A glutamate on a helical face of the target lay among the binder's loops, with leucines and threonines close by. The target was a Myb/SANT-like DNA-binding domain-containing protein from Phytophthora fragariae, possibly just one domain of it, and the binder was a 122-residue nanobody. All structures and binding changes were computed by structure prediction, and none was measured.

Target sequence: MDQVMVHDLMSLHYEAHAARFSKAKNNAALKEAWLLLSTELSTNQGMSISSEQCKNKLKWLKRKWAEYNADIRATGGG

Starting nanobody, numbered sequentially along the chain: DVQLVESGGGSVQAGGSLRLSCAASGRTEGIRVMAWFRQAPGKEREFVVAINLRNRITSYADSVKGRFTISVDNAKDTVYLQMNSLKPEDTAVYYCAAFARSIEDDELPAYWGLGTQVTVSS

Backbone model:
């Protein structure tokens, strides 16, 4: 997933579809939210991107962001 | 709200063609994306194709690319799926979906049709 696609994924999750994720009360609602997000991402990018790819990429990005923040705090940032 | 009605499903031999229709009615002004999904018995619902109604950009699942074509009428209230070169693995219930973005406490839920059966025999 390239940088443009990642930016779009983040924008869709945290902005355009944010209410759909924050209001999801069960696994079925979350599954639907991911399905709809991946559907819009796919049309934005002109290629098929699965909900699982979106979920996994976001999970990976969150982990890397947490690792980056921990490194910055440990080194005093710069 | 929005109602979606699929039609055009049926039985066909492998190599055949079918054309599905999805008619949207009601308050359709906020709909940004319309899509087709399918679900075979014992499998999860999977993406087939979508179109952004604003700019007409489309996206196809790799398994249907080159065989299926999505189109929209000028009023943007009916979406069609032309299905050519059908294979037994295309057998599924096909669902139409329509949705908008949901960025705040807006009550713009996703809408789903009841589905139409497509059966492709070898």

That glutamate, target Glu40, began in salt bridges with binder Arg32 in CDR1 and Arg101 in CDR3. The binder's Phe37, Phe47, Phe99, Ala110 and Trp112 covered a patch formed by target Leu35, Leu36 and Thr39. Every mutation was made in the nanobody, and each variant was compared with the reference, the best design up to that point.

For S102E, the call was that predicted binding went sharply down. Ser102 in CDR3 had rested against target Arg20 and made backbone hydrogen bonds with target Ala16, Ala18 and Ala19. The variant could not be placed reliably on the target. Glutamate might have paired with the arginine, but perhaps it was too long for such a close backbone approach.

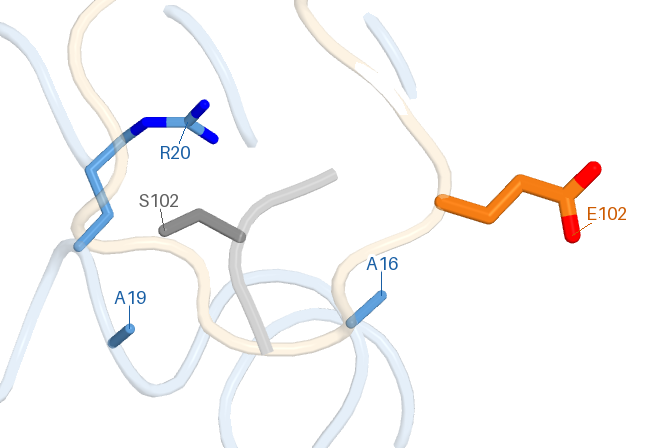
S102E laid onto the earlier pose near Ala16, Ala19 and Arg20, with the old side chain gray, the new one orange and target residues blue. The close-ups each come from a single predicted structure, whose polar contacts are dashed; the text counts only contacts that most of the models share.

Introduced into the reference, F99Y+R101T produced a large loss in predicted binding. In CDR3, Phe99 had touched target His17, Leu36, Thr39 and Glu40, while Arg101 had met Ala16 and paired with Glu40. No dependable pose emerged. The added hydroxyl, the missing positive charge or both could have been responsible.

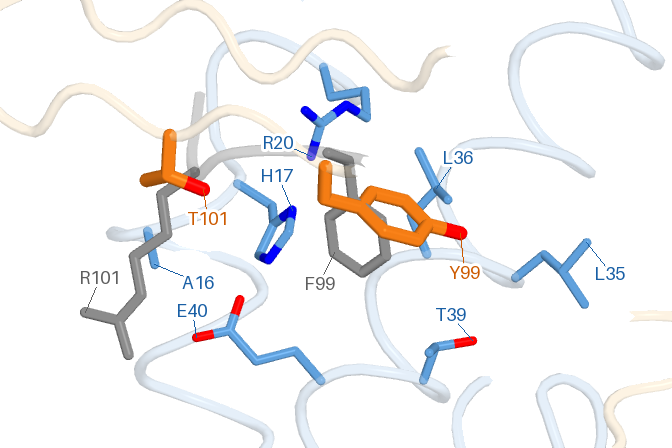
F99Y+R101T laid onto the earlier pose, with target Ala16, His17, Leu36, Thr39 and Glu40.

Against the target, the I57K+A110V variant was predicted to perform better than the reference. In CDR2, Ile57 had only grazed target Thr43, whereas Lys57 lay against Gly46 in a target loop. Val110 in CDR3 kept alanine's contact with target Leu36 while offering more nonpolar surface.

The pose also shifted, bringing binder Val33, Ala50 and Asn52 onto Thr43. Binder Ser59 lost its hydrogen bond to the Ser48 backbone, Ala100 lost its bond to Arg20, and Arg101 left Ala16. The gain could not be assigned to either mutation, and both were carried forward.

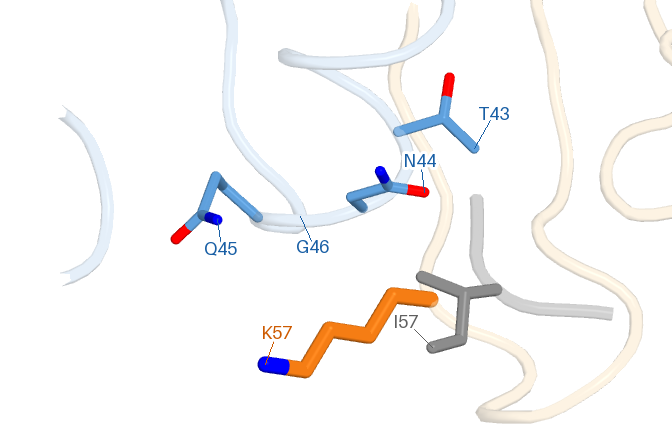
I57K beside target Thr43, Asn44, Gln45 and Gly46.

Once L108Y+V110Y was made, the binder was expected to grip the target far more loosely than the reference. Leu108 in CDR3 had contacted target Ala16 and hydrogen-bonded through its backbone to Arg20, and Val110 had contacted Leu36. The variant had no trustworthy pose. Two aromatic rings may have overfilled this region, though their effects could not be separated here.

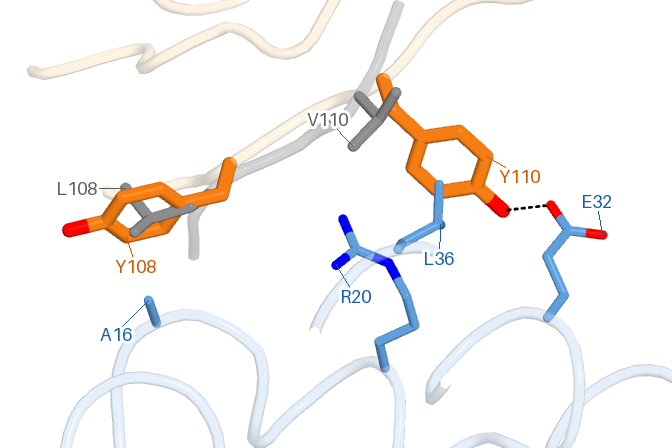
L108Y+V110Y with target Ala16, Arg20, Glu32 and Leu36.

The E107L mutant was predicted to bind less avidly than the reference. Glu107 in CDR3 had lain against target Ala19 and formed a salt bridge with Lys23. Leucine could not make that bridge and only brushed Ala19, so it apparently gave up a charge pair for little in return.

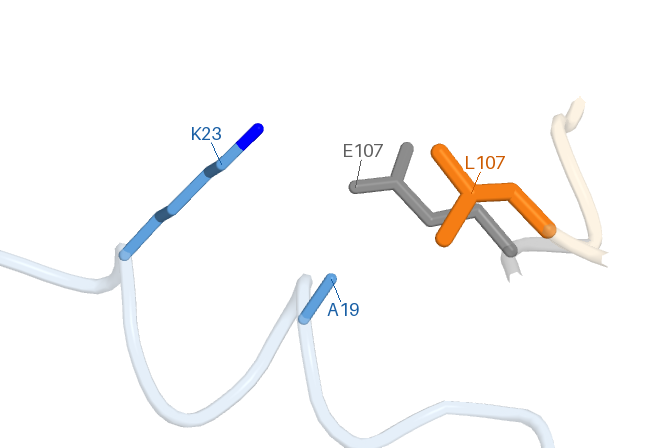
E107L near target Ala19 and Lys23.

The call for R32Y+T58F was that predicted binding stayed flat. Tyr32 replaced arginine's salt bridge to target Glu40 with a hydrogen bond and packing against the same residue. Position 58 in CDR2 remained at the fringe of target Thr43, Gly46 and Met47, while binder Val33, Ala50 and Asn52 lost contact with Thr43. A neutral donor seemed acceptable beside Glu40, at least in this pairing. The reference was kept.

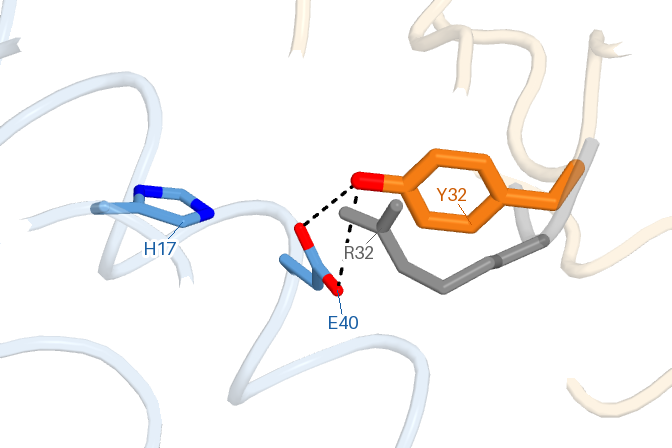
R32Y with target His17 and Glu40.

In the reference background, S59I produced no net change in predicted binding. Ser59 in CDR2 had touched target Ser42 and hydrogen-bonded to the Met47 backbone. Isoleucine gave up that bond but spread across Ser42, Gly46, Met47 and Ser48. Binder Ala50 and Asn52 came off Thr43, and Asn52 lost a hydrogen bond to target Asn44. The extra packing may have roughly offset these losses, and Ser59 stayed.

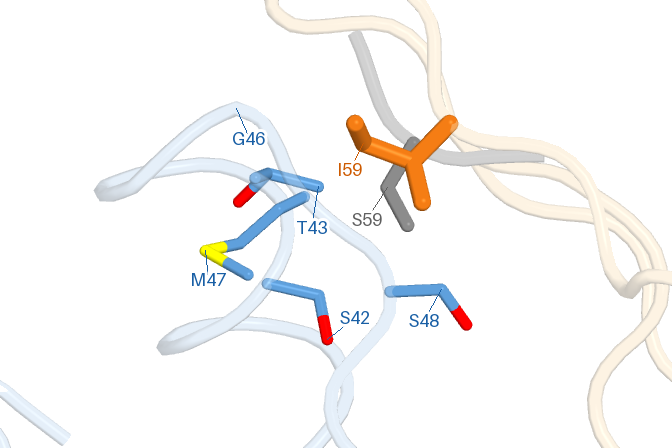
S59I beside target Ser42, Gly46, Met47 and Ser48.

The A50I variant performed far worse than the reference in the prediction. Ala50 in CDR2 had set its methyl group against target Thr43, and with isoleucine there the complex could not be modelled with confidence. The likeliest reading was that the space was too shallow for a larger, branched side chain.

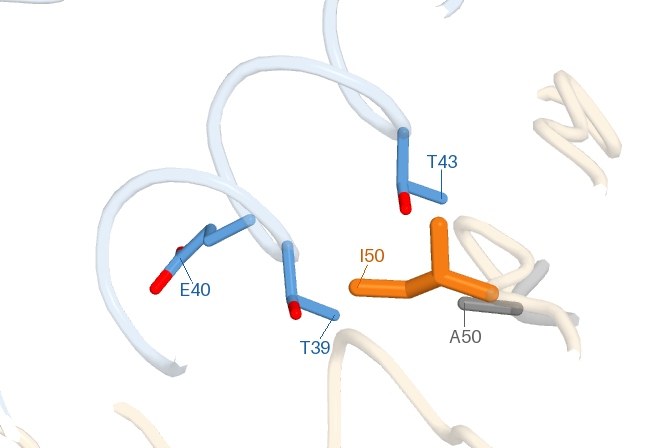
A50I laid onto the earlier pose, with target Thr39, Glu40 and Thr43.

With F99E in place, the expected grip on the target was much looser than the reference's. The ring of Phe99 had sat among target His17, Leu36, Thr39 and Glu40, and no reliable pose survived its replacement. Glutamate removed a broad nonpolar surface and would have put a negative charge near Glu40, both plausible costs.

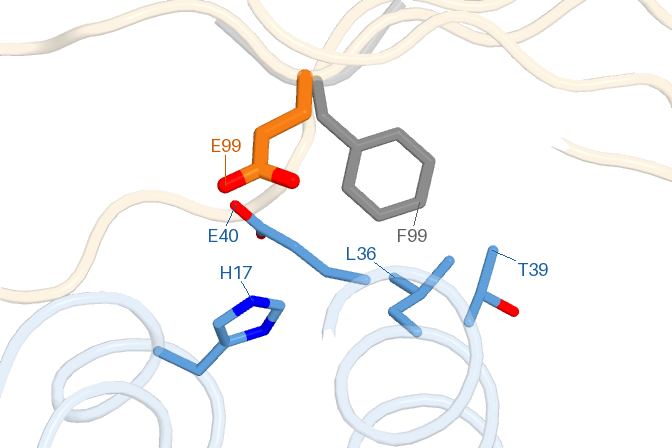
F99E laid onto the earlier pose among target His17, Leu36, Thr39 and Glu40.

The V33D mutant was expected to bind far less avidly than the reference. Val33 in CDR1 had been in contact with target Thr43, whereas the aspartate variant found no convincing placement. A carboxylate was probably a poor substitute for nonpolar packing, especially with target Glu40 nearby.

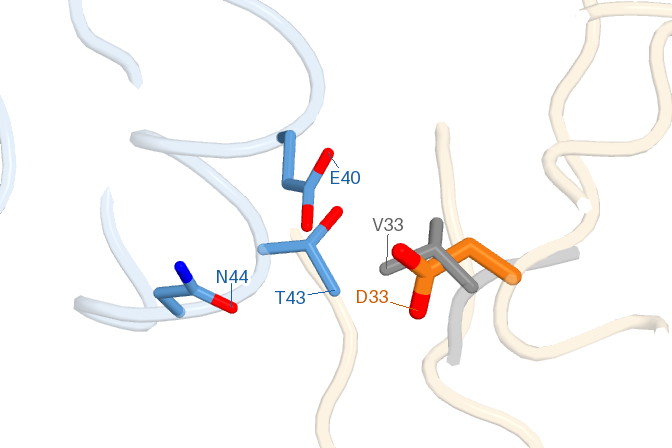
V33D near target Glu40, Thr43 and Asn44.

For V110Y alone, predicted binding was steeply down. Valine's contact with target Leu36 gave way to an uncertain pose. This mutation was therefore enough to produce a loss like that of L108Y+V110Y, leaving the effect of L108Y unknown. Since alanine and valine had both fitted, tyrosine was probably too bulky.

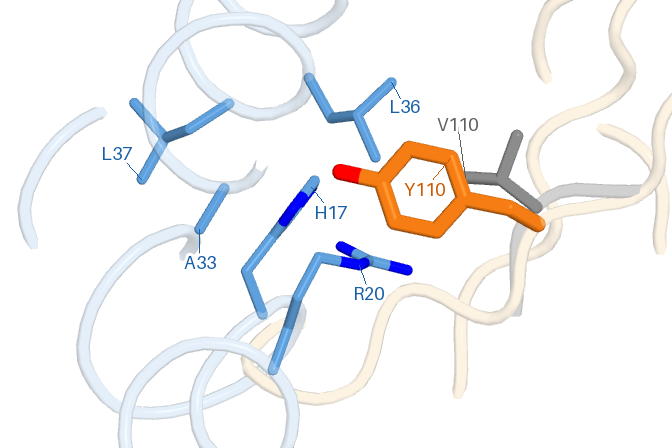
V110Y laid onto the earlier pose, with target His17, Arg20, Ala33, Leu36 and Leu37.

Introduced into the reference, V33I produced a gain in predicted binding. Valine had touched target Thr43, and isoleucine, one carbon larger, reached Glu40 as well. Binder Lys57 gained a hydrogen bond to the backbone of target Asn44. Meanwhile binder Asn52 lost its contacts with Thr43 and Asn44, and Phe99 left Glu40. Fuller nonpolar packing at position 33, perhaps helped by the new bond, seemed to outweigh those losses. This variant became the reference.

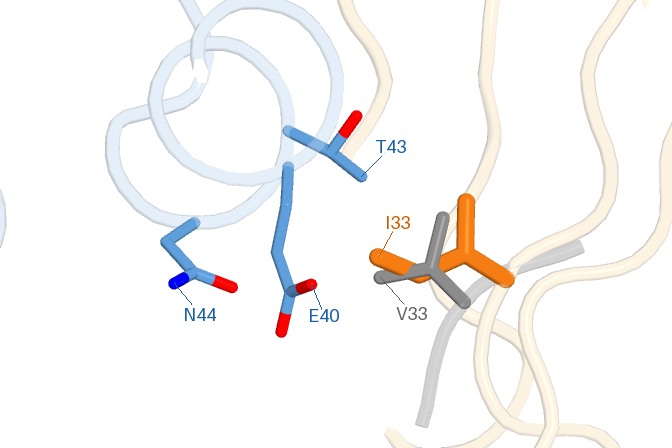
V33I with target Glu40, Thr43 and Asn44.

Against the target, the R101K variant was modelled as on par with the reference. Although Arg101 had paired with target Glu40 in the starting design, by now it had no lasting contact with the target, and neither did lysine. Exchanging positive side chains away from the interface apparently mattered little, and arginine was retained.

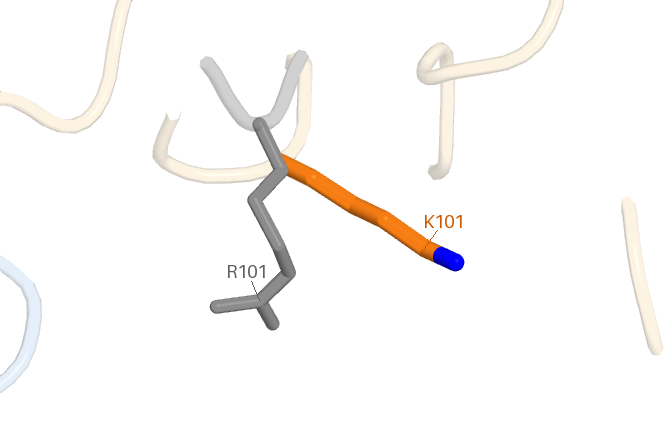
R101K, with no target residue close enough to be drawn.

Once I33S was made, the binder was predicted to hold the target far more loosely than the reference. Isoleucine had lain against target Glu40 and Thr43, but serine scarcely reached Thr43, and the bond from binder Lys57 to the Asn44 backbone disappeared. Together with the aspartate and valine results, this suggested that position 33 needed nonpolar bulk, and that merely avoiding a negative charge was not enough.

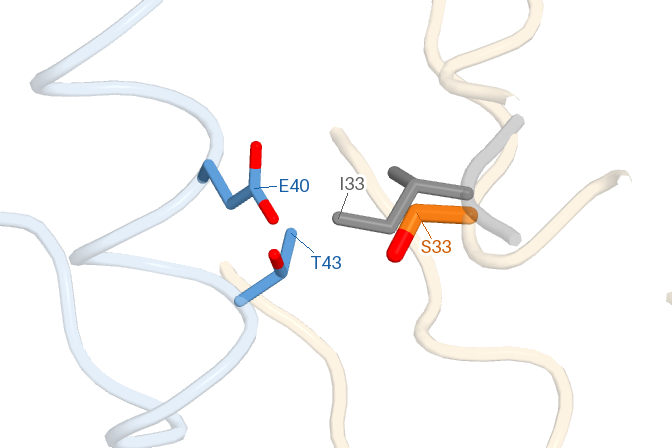
I33S beside target Glu40 and Thr43.

The R32K mutant was expected to bind less avidly than the reference. Lysine kept the salt bridge with target Glu40, but binder Lys57 again lost its hydrogen bond to the Asn44 backbone. Charge alone evidently did not define position 32. The flat, extended ends of arginine and of the earlier tyrosine may have suited it better, although tyrosine was tested only alongside another mutation.

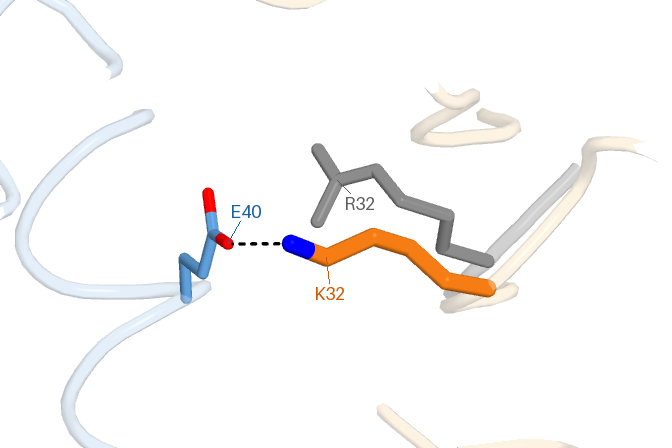
R32K with target Glu40.

The call for N52A was that predicted binding went up. Asn52 in CDR2 had been only marginally in touch with target Thr43, and the same was true of alanine, so the contacts did not explain the gain. Possibly it helped to remove a polar group that had lost its hydrogen bond to the target. Ala52 was carried forward.

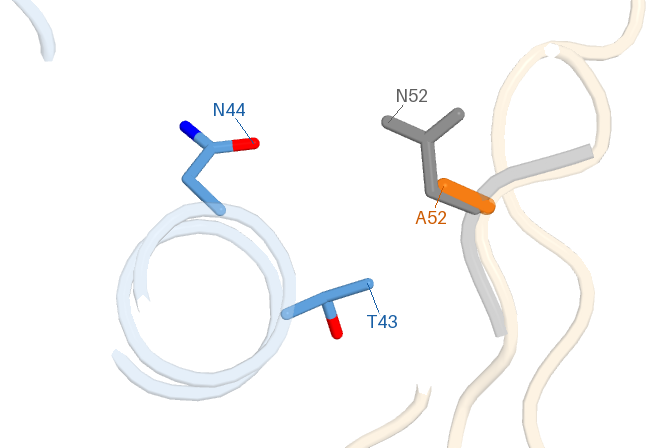
N52A near target Thr43 and Asn44.

Placed in the new reference, A52Y produced a loss in predicted binding. Tyrosine made more contact than alanine, lying against target Thr43 and Asn44 and hydrogen-bonding to Asn44, and binder Ser59 gained a bond to the Thr43 backbone. However, binder Ile33 came off Thr43 and Lys57 came off Gly46. The large ring seemed to win its contacts at the expense of more useful ones nearby.

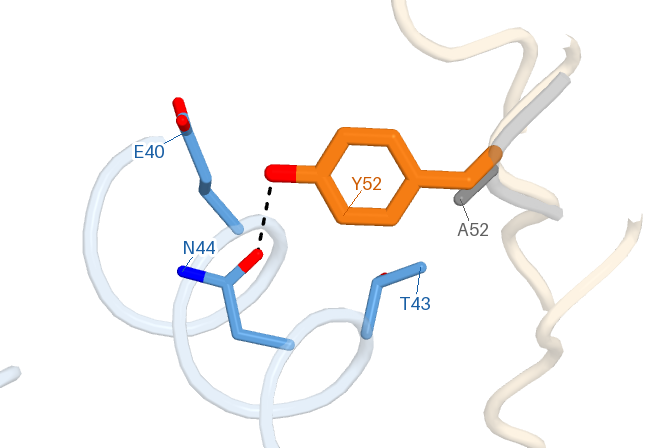
A52Y with target Glu40, Thr43 and Asn44.

The E107L+L108I variant was predicted to perform worse than the reference. Leu107 touched target Ala19 and Arg20 but lacked glutamate's salt bridge to Lys23. Ile108 preserved the Ala16 contact and the backbone bond to Arg20, and also reached His17. Because E107L had been unfavorable alone, the missing bridge was the likelier cause, but the effect of L108I was not isolated.

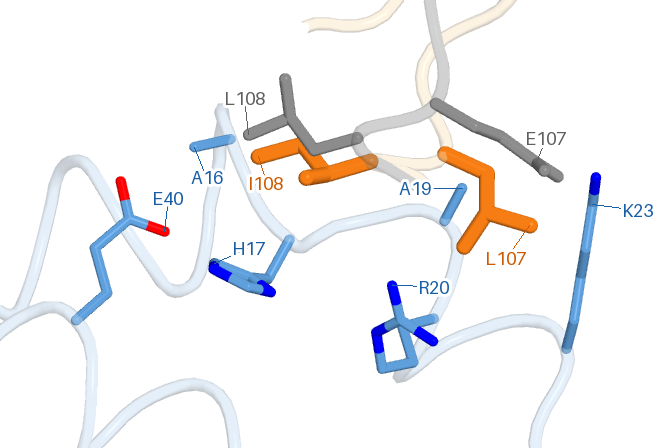
L108I+E107L with target Ala16, His17, Ala19, Arg20 and Lys23.

With D106N made, the binder was expected to grip the target about as tightly as the reference. Neither aspartate nor asparagine at this CDR3 position had a persistent target contact. Unlike its neighbor Glu107, Asp106 had no partner on the target to lose, which probably explained the indifference. The reference was unchanged.

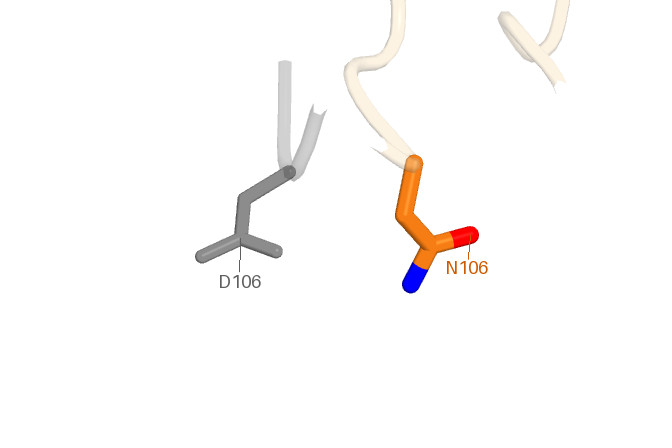
D106N with the old binder laid onto the new pose and no target residue close enough to be drawn.

The best design overall carried V33I+N52A+I57K+A110V. It was predicted to bind far better than the starting nanobody, although its modelled interface was only moderately confident.

Final sequence: DVQLVESGGGSVQAGGSLRLSCAASGRTEGIRIMAWFRQAPGKEREFVVAIALRNRKTSYADSVKGRFTISVDNAKDTVYLQMNSLKPEDTAVYYCAAFARSIEDDELPVYWGLGTQVTVSS

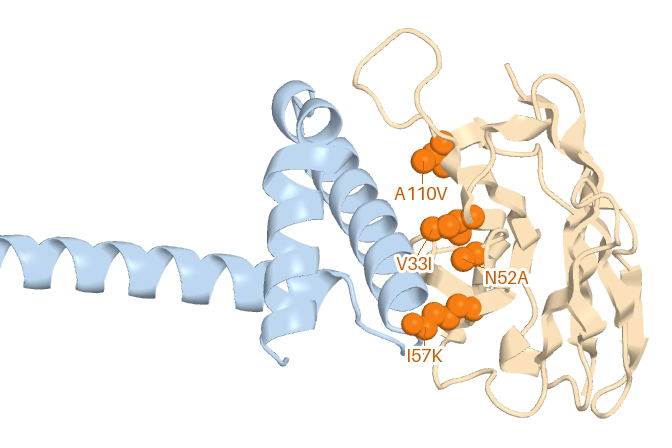
The whole final complex, with the target pale blue, the binder pale orange and the side chains that differ from the start as orange spheres.

The predictions favored a nonpolar center of well-matched size. Binder Phe99 covered target Leu36 and Thr39, supported by framework Phe37, Phe47 and Trp112, which were never varied. Position 110 suited a compact side chain such as valine against Leu36. Position 33 did best with isoleucine spanning target Glu40 and Thr43, while positions 50 and 52, also beside Thr43, favored alanine.

Around that center, the predictions favored arginine over lysine at binder position 32, facing target Glu40, and glutamate at 107, facing Lys23. The untested framework Glu44 paired with target Lys31. Binder Lys57, which arrived together with Val110, reached the Asn44 backbone and Gly46, and Leu108 held Ala16 and Arg20. Positions 59, 101 and 106 tolerated the single mutations tried in the shifted pose. The changes to avoid were acidic residues at 33, 99 or 102, serine at 33, bulky side chains at 50, 52 or 110, and trading the charge pair with Lys23 for a nonpolar contact.